User: The target is a ubiquitin-like domain-containing protein from Tulasnella calospora MUT 4182.

Target sequence: MSDFKLIVTDKLGRQVTVTANPSTTVDQLKELVADKTGLSGPEIILGKKNTYVIYSNGTATLSNYKIDERTPLFMRQ

Starting nanobody, numbered sequentially along the chain: QVQLVESGGGVVQPGRSLRLSCAASGSISGIRVMGWYRQAPGKQRELVASIYVRVGLPNYADSVKGRFTISRDNSKNTMYLQMNSLKPEDTAVYYCYARKVGPLSFLDVLRYYYWGQGTQVTVSS

This is the structural model for those sequences.
């Protein structure tokens, strides 16, 4: 599977870039973001930017949620 | 404050396998990543494999992908490196490491590294 970059934006518009692949789980993605920000991974809530979609199933893969390199992501705590 | 003890090194022939272990003790709460670096004589220390301990997400150097597997036994606070199809170029001292991360400011973090004493792996006929 090919790796791709994801951009995660917080409520202040600050951006974090992480590298993932379709088999990455939502919990794993949270940990990648946590590593770059010093945040607690379990406390991160991920969603699709500019929508009401929340990726709440931590064991689901990015492919399960159809997240790819073109999917802009939003985070909050 | 974090103590890491490696074991499992040795001398083996090319094509054989070894399994390294790294036991962690002390203030292990807050460790985000564990893994191995290796250093051959006269060369710089290089990353071999690492794992995000909370979520089990591994990362491998290109030179070991498909041959080495990192894993962790949560019940023993022990990390393993299964090294298959060993080659002479895998000869090195292997160091277990652990990393904690603390926030400094947004996207600016403090990284704290802890190292074991190293275990020798020699692949030779």

All structures and binding effects here are computed, and none has been measured.

What happens to the binder with asparagine in place of Leu57 and isoleucine in place of Phe106?

Expert: The mutant scores far below the starting design, and its placement on the target is uncertain. Leu57, in CDR2, originally rests on the target's Gln28 and Leu32, while Phe106, in CDR3, lies against the target's Arg14, Val16, Thr37 and Met75. Losing either hydrophobic contact could be responsible.

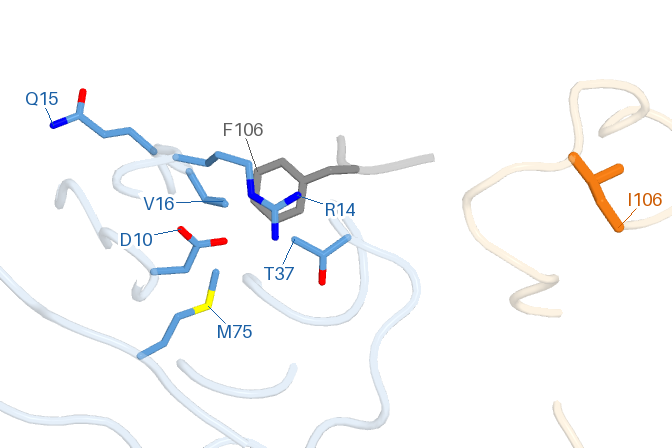
Isoleucine in place of Phe106, overlaid on the earlier pose near the target's Arg14, Val16, Thr37 and Met75, with the old side chain gray, the new one orange and target residues blue. Here and below, any dashes link polar atoms that lie close in one sampled model; the description keeps to bonds found in a majority of the models.

User: What about tryptophan in place of Tyr52 and leucine in place of Phe106?

Expert: This is a much poorer predicted binder, with no reliable pose. Tyr52, in CDR2, lies along the target's helix at Glu31, Leu32 and Asp35, and hydrogen-bonds to Asp35. Tryptophan is bulkier and lacks that hydroxyl, though the ring lost at 106 may also matter.

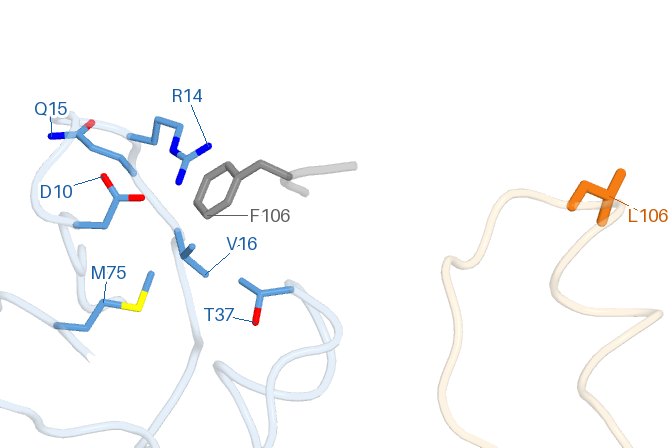
Leucine in place of Phe106, overlaid on the earlier pose near the target's Arg14, Val16, Thr37 and Met75.

User: Tyrosine in place of Arg32, with leucine in place of Val55?

Expert: It underperforms badly in silico and cannot be placed reliably. Arg32, in CDR1, forms salt bridges with the target's Glu31 and Asp35 and a hydrogen bond to its Leu39 backbone. Neutral tyrosine cannot supply the charge. Leucine may also crowd Val55's spot against the target's Asp27, Gln28 and Glu31.

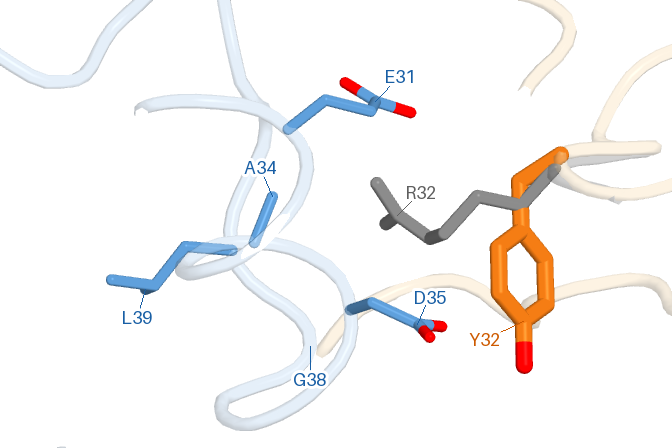
Tyrosine in place of Arg32, overlaid on the earlier pose near the target's Glu31, Asp35 and Leu39.

User: Tyrosine in place of both Arg54 and Val109?

Expert: That scores below the incumbent, still the starting design. Arg54, in CDR2, makes a salt bridge with the target's Glu31, hydrogen-bonds to its Asp27 backbone and reaches its Gly41 and Pro42. Tyrosine merely leans on Glu31, which plausibly explains the drop. At 109, contact shifts from the target's Thr37 to Lys36.

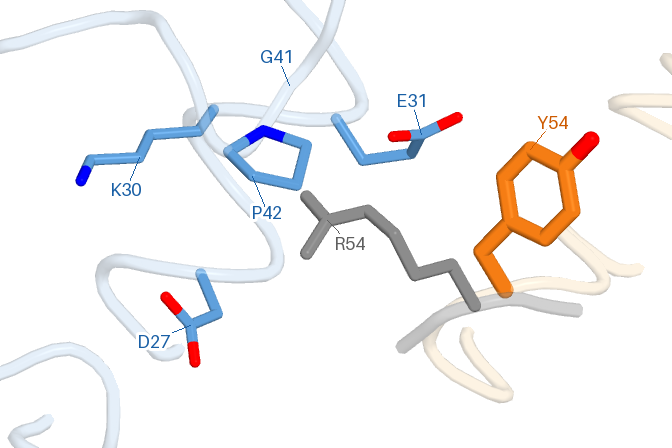
Tyrosine in place of Arg54, with the target's Asp27, Glu31, Gly41 and Pro42.

User: How about phenylalanine in place of Leu57, serine in place of Pro103 and tryptophan in place of Phe106?

Expert: The result is a poorer predicted binder. Phe57 keeps leucine's partners, and Ser103, like the proline, meets the target's Gly38. Trp106 gives up the target's Val16 but adds Asp10 and Leu39. These contacts do not explain the decline.

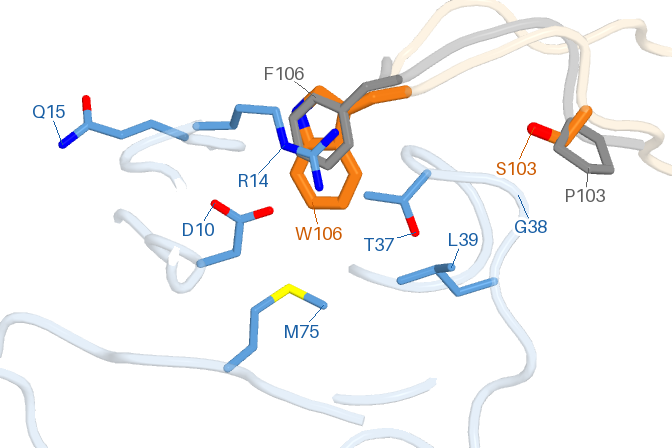
Tryptophan in place of Phe106 and serine in place of Pro103, with the target's Asp10, Arg14, Gly38 and Leu39.

User: Glutamate in place of Arg99, glycine in place of Pro103 and isoleucine in place of Val109?

Expert: This mutant underperforms in silico. Arg99's salt bridge with the target's Asp35 gives way to neighboring negative charges, a likely penalty even though the binder's Arg111 now pairs with Asp35. Gly103 only grazes the target's Gly38, while Ile109 spreads across its Lys36, Thr37 and Gly38.

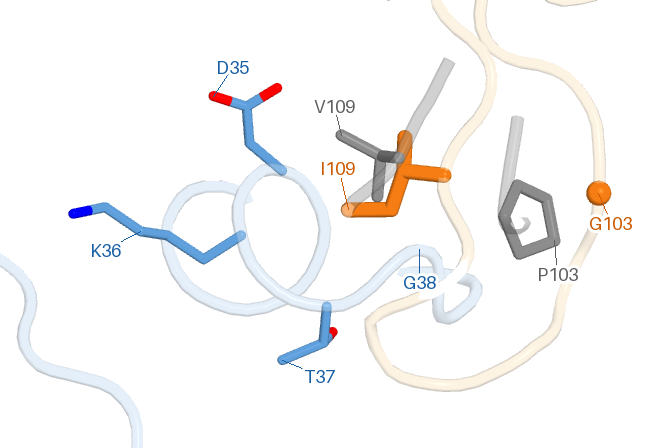
Isoleucine in place of Val109 and glycine in place of Pro103, with the target's Asp35 through Gly38.

User: Proline in place of Leu57, valine in place of Arg99 and glutamate in place of Phe106?

Expert: It scores far below the incumbent, with no trustworthy pose. Proline may distort CDR2, valine cannot form a salt bridge with the target's Asp35, and glutamate puts charge where a hydrophobic ring sat. Any of these could contribute.

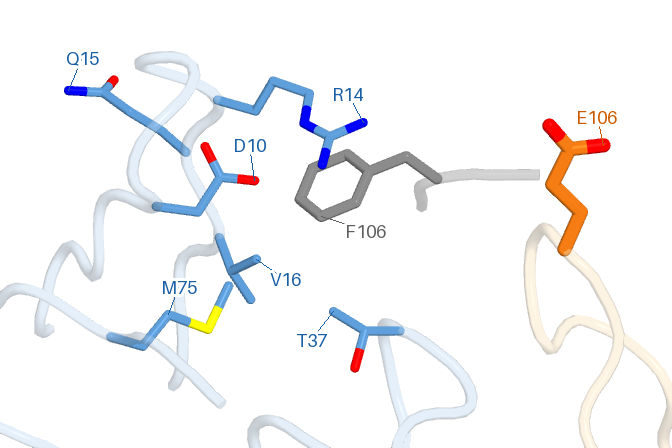
Glutamate in place of Phe106, overlaid on the earlier pose near the target's Arg14, Val16, Thr37 and Met75.

User: Asparagine in place of Gly56 and arginine in place of Pro103?

Expert: The pair outperforms the incumbent in silico and is carried forward. Arg103 keeps the contact with the target's Gly38 and adds a hydrogen bond to its Thr37 backbone, something proline cannot donate. Asn56 brushes the target's Gln28, where glycine had no steady contact, and the binder's Leu107 gains the target's Lys36. Either edit may be helping.

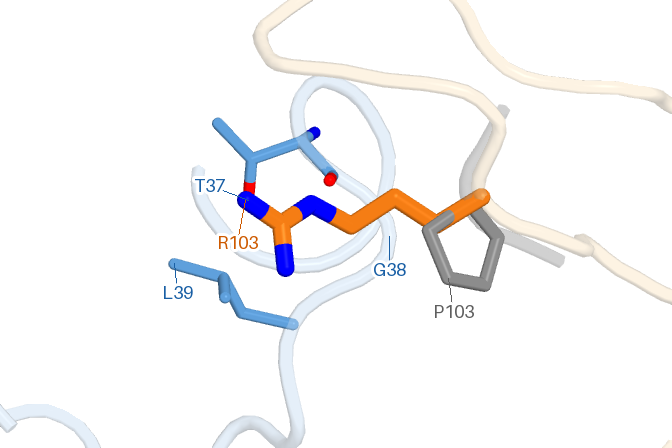
Arginine in place of Pro103, with the target's Thr37, Gly38 and Leu39.

User: Alanine in place of Arg54 and phenylalanine in place of Val101?

Expert: Against the new incumbent, this is a far poorer predicted binder. Ala54 hardly reaches the target's Glu31, and the salt bridge and the contacts with its Gly41 and Pro42 vanish. That probably outweighs Phe101 settling on the target's Gly38, which valine only skimmed.

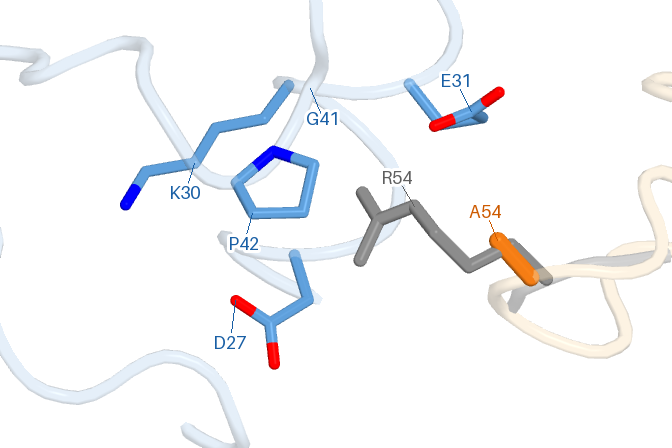
Alanine in place of Arg54, with the target's Glu31, Gly41 and Pro42.

User: Serine in place of Arg54 and threonine in place of Leu107?

Expert: It scores below the incumbent. Serine is polar but short and uncharged, so the salt bridge to the target's Glu31 goes again. Thr107 also loosens leucine's contacts with the target's Val16 and Lys36. The recurring pattern suggests that 54 needs both reach and positive charge.

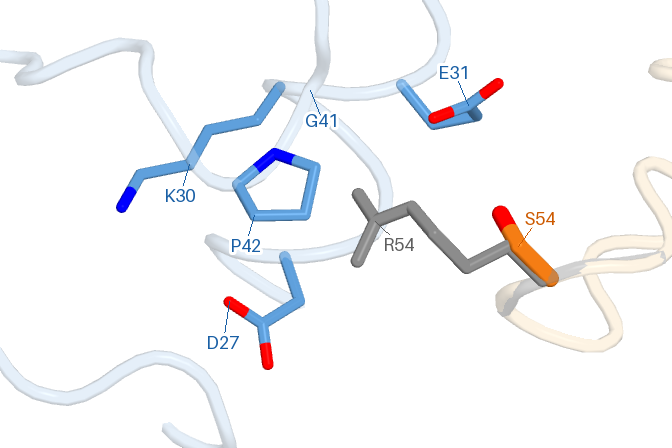
Serine in place of Arg54, with the target's Glu31, Gly41 and Pro42.

User: Aspartate in place of Tyr52 and tryptophan in place of Phe106?

Expert: The mutant underperforms heavily in silico, and its pose is unresolved. Aspartate removes the ring and would bring negative charge beside the target's Glu31 and Asp35. Repulsion is a reasonable guess, although the larger ring at 106 may share the blame.

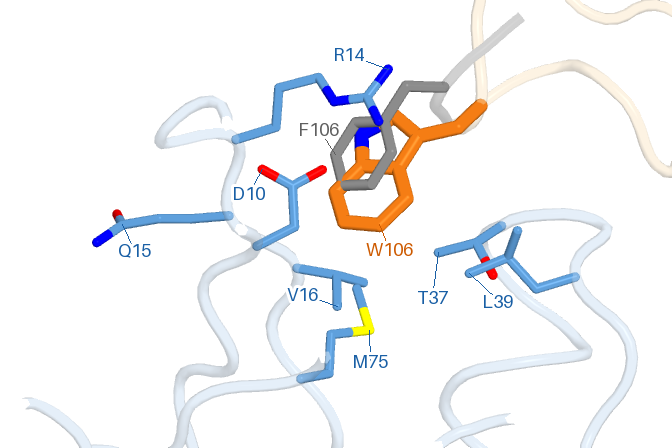
Tryptophan in place of Phe106, with the target's Arg14, Gln15, Thr37 and Met75.

User: Serine in place of Gly30 and threonine in place of Val101?

Expert: This is a better predicted binder and becomes the incumbent. Threonine is about valine's size, but its hydroxyl turns a glancing contact with the target's Asp35 into a hydrogen bond. That seems the likelier cause, since position 30 in CDR1 has no steady target contact before or after. The binder's Leu107 loses the target's Val16 along the way.

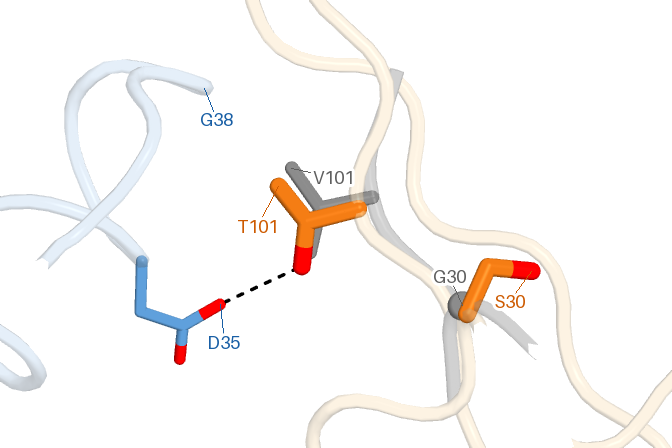
Threonine in place of Val101 and serine in place of Gly30, with the target's Asp35 and Gly38.

User: Serine in place of Leu57, asparagine in place of Gly102 and arginine in place of Val109?

Expert: It scores well below the incumbent, a large drop. Ser57 loses the target's Leu32, Arg109 loses its Thr37, and the binder's Val55 loses a backbone hydrogen bond to the target's Gln28. Asn102 gains a backbone hydrogen bond with the target's Asp35, apparently too little to offset the missing nonpolar contacts.

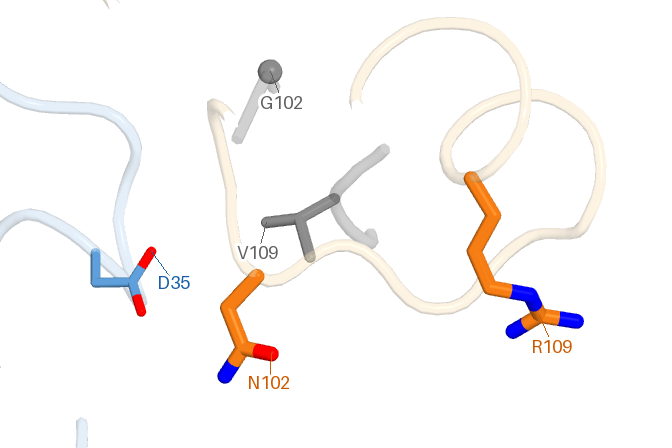
Arginine in place of Val109 and asparagine in place of Gly102 near the target's Asp35, with the old binder overlaid on the new pose.

User: Tyrosine in place of Phe106 and glutamate in place of Asp108?

Expert: The two designs score about level, so the incumbent stays. By now Phe106 rests only on the target's Arg14. Tyrosine adds hydrogen bonds with the target's Asp10 and Arg14 and contact with its Leu12, while position 108 stays off the interface. Extra contacts bring no predicted gain here.

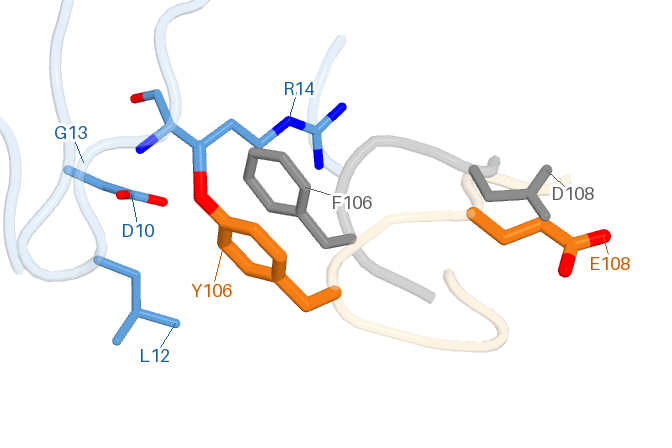
Tyrosine in place of Phe106 and glutamate in place of Asp108, with the target's Asp10, Leu12 and Arg14.

User: Alanine in place of Leu57, histidine in place of Arg103 and arginine in place of Leu107?

Expert: Predicted binding is much poorer, with no dependable pose. Alanine shortens the side chain covering the target's Leu32, histidine may not reach its Thr37 backbone, and Arg107 would bring positive charge toward its Lys36. The effects cannot be separated.

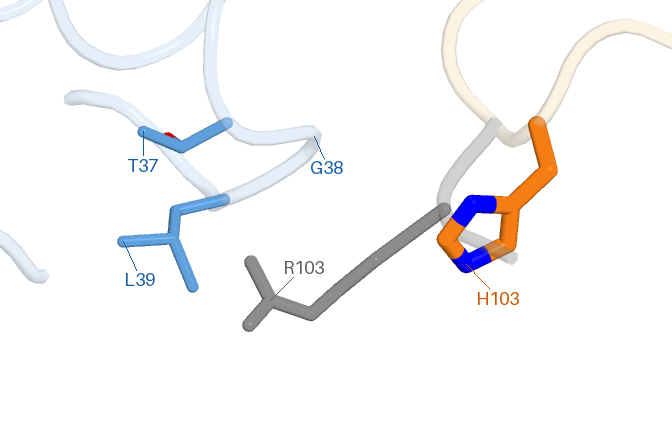
Histidine in place of Arg103, overlaid on the earlier pose near the target's Thr37, Gly38 and Leu39.

User: Phenylalanine in place of Tyr52 and glycine in place of Asn56?

Expert: This mutant underperforms in silico. Phe52 preserves the ring's contacts but loses the hydrogen bond to the target's Asp35, and Gly56 drops the light touch on its Gln28. The binder's Leu107 regains the target's Val16, and its Arg111 pairs with Asp35. The hydroxyl probably matters, though it is not removed alone.

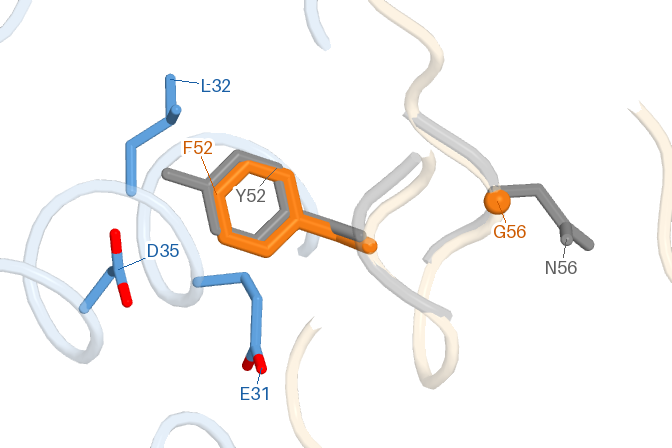
Phenylalanine in place of Tyr52 and glycine in place of Asn56, with the target's Glu31, Leu32 and Asp35.

User: Isoleucine in place of Tyr52, glutamate in place of Arg54 and tyrosine in place of Phe106?

Expert: It scores far below the incumbent and has no settled pose. Tyr106 was tolerated earlier, so suspicion falls on CDR2, where Ile52 lacks the ring and hydroxyl and Glu54 would face the like charge of the target's Glu31.

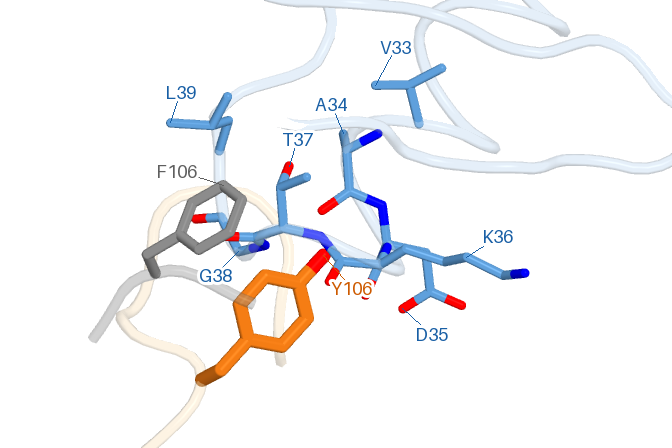
Tyrosine in place of Phe106, overlaid on the earlier pose with the target's Val33 through Leu39.

User: Tyrosine in place of Phe106, glycine in place of Leu107 and glutamate in place of Leu110?

Expert: These edits outperform the incumbent in silico and are all kept. The contacts offer little explanation: Tyr106 only brushes the target's Arg14, Gly107 skims its Arg14 and Lys36, and position 110 has no steady partner before or after. The binder's Arg103 is no longer close to the positive Arg14, so the loop may rearrange and relieve repulsion.

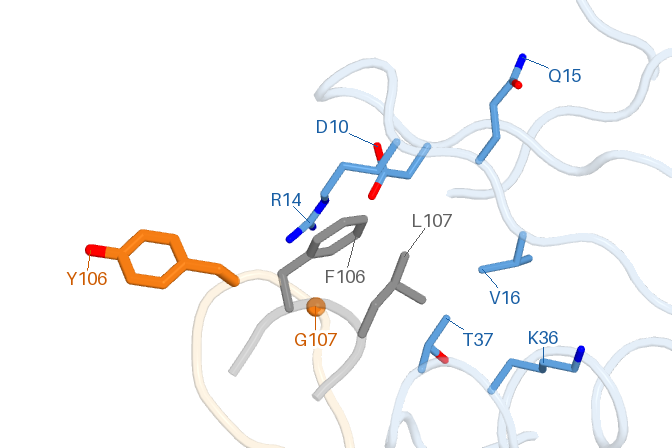
Tyrosine in place of Phe106 and glycine in place of Leu107, with the target's Arg14 and Lys36.

User: Tyrosine in place of Arg54 and glutamine in place of Val55?

Expert: That is a far poorer predicted binder, and its position is uncertain. Tyrosine again cannot form the salt bridge with the target's Glu31. The longer, polar glutamine may also disturb valine's fit against the target's Asp27, Gln28 and Glu31 and its backbone hydrogen bond to Gln28.

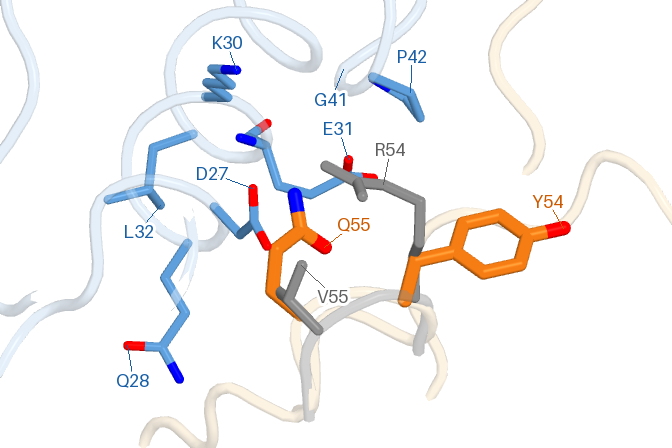
Glutamine in place of Val55 and tyrosine in place of Arg54, overlaid on the earlier pose near the target's Asp27, Gln28 and Glu31.

User: Which design is best overall?

Expert: The incumbent carrying Ser30, Asn56, Thr101, Arg103, Tyr106, Gly107 and Glu110. It scores far above the start, and its interface is confidently modelled.

Final sequence: QVQLVESGGGVVQPGRSLRLSCAASGSISSIRVMGWYRQAPGKQRELVASIYVRVNLPNYADSVKGRFTISRDNSKNTMYLQMNSLKPEDTAVYYCYARKTGRLSYGDVERYYYWGQGTQVTVSS

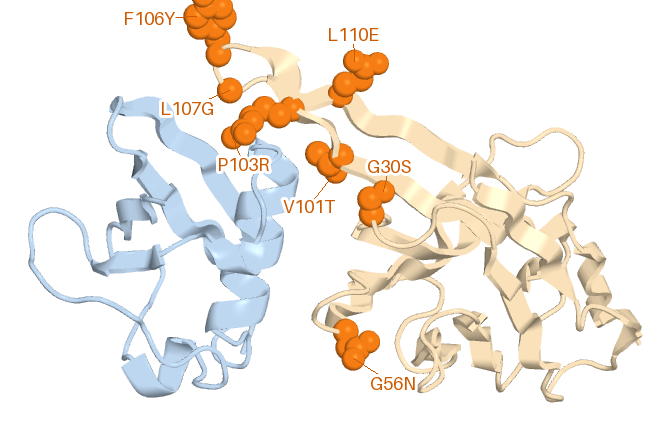
The final complex, with the target pale blue, the binder pale orange and side chains that differ from the start as orange spheres.

User: What does this target want from a binder?

Expert: The predictions favor positive charges and hydrogen-bond donors around the target's acidic Glu31 and Asp35. On the binder, Arg32 pairs with both, Arg54 with Glu31, and Arg99 and Arg111 with Asp35, which also takes hydrogen bonds from Tyr52 and Thr101.

Beside these, they favor modest hydrophobic side chains: the binder's Val55 and Leu57 against the target's helix around Gln28 and Leu32, and its Val109 on the target's Thr37. The binder's Arg103 covers the target's Gly38, while positions 106 and 107 can do with light contact.

They disfavor acidic residues at binder positions 52, 54 and 99, and replacing Arg32, Tyr52, Arg54 or Leu57. Every mutant combines edits, so these preferences are inferences rather than isolated effects.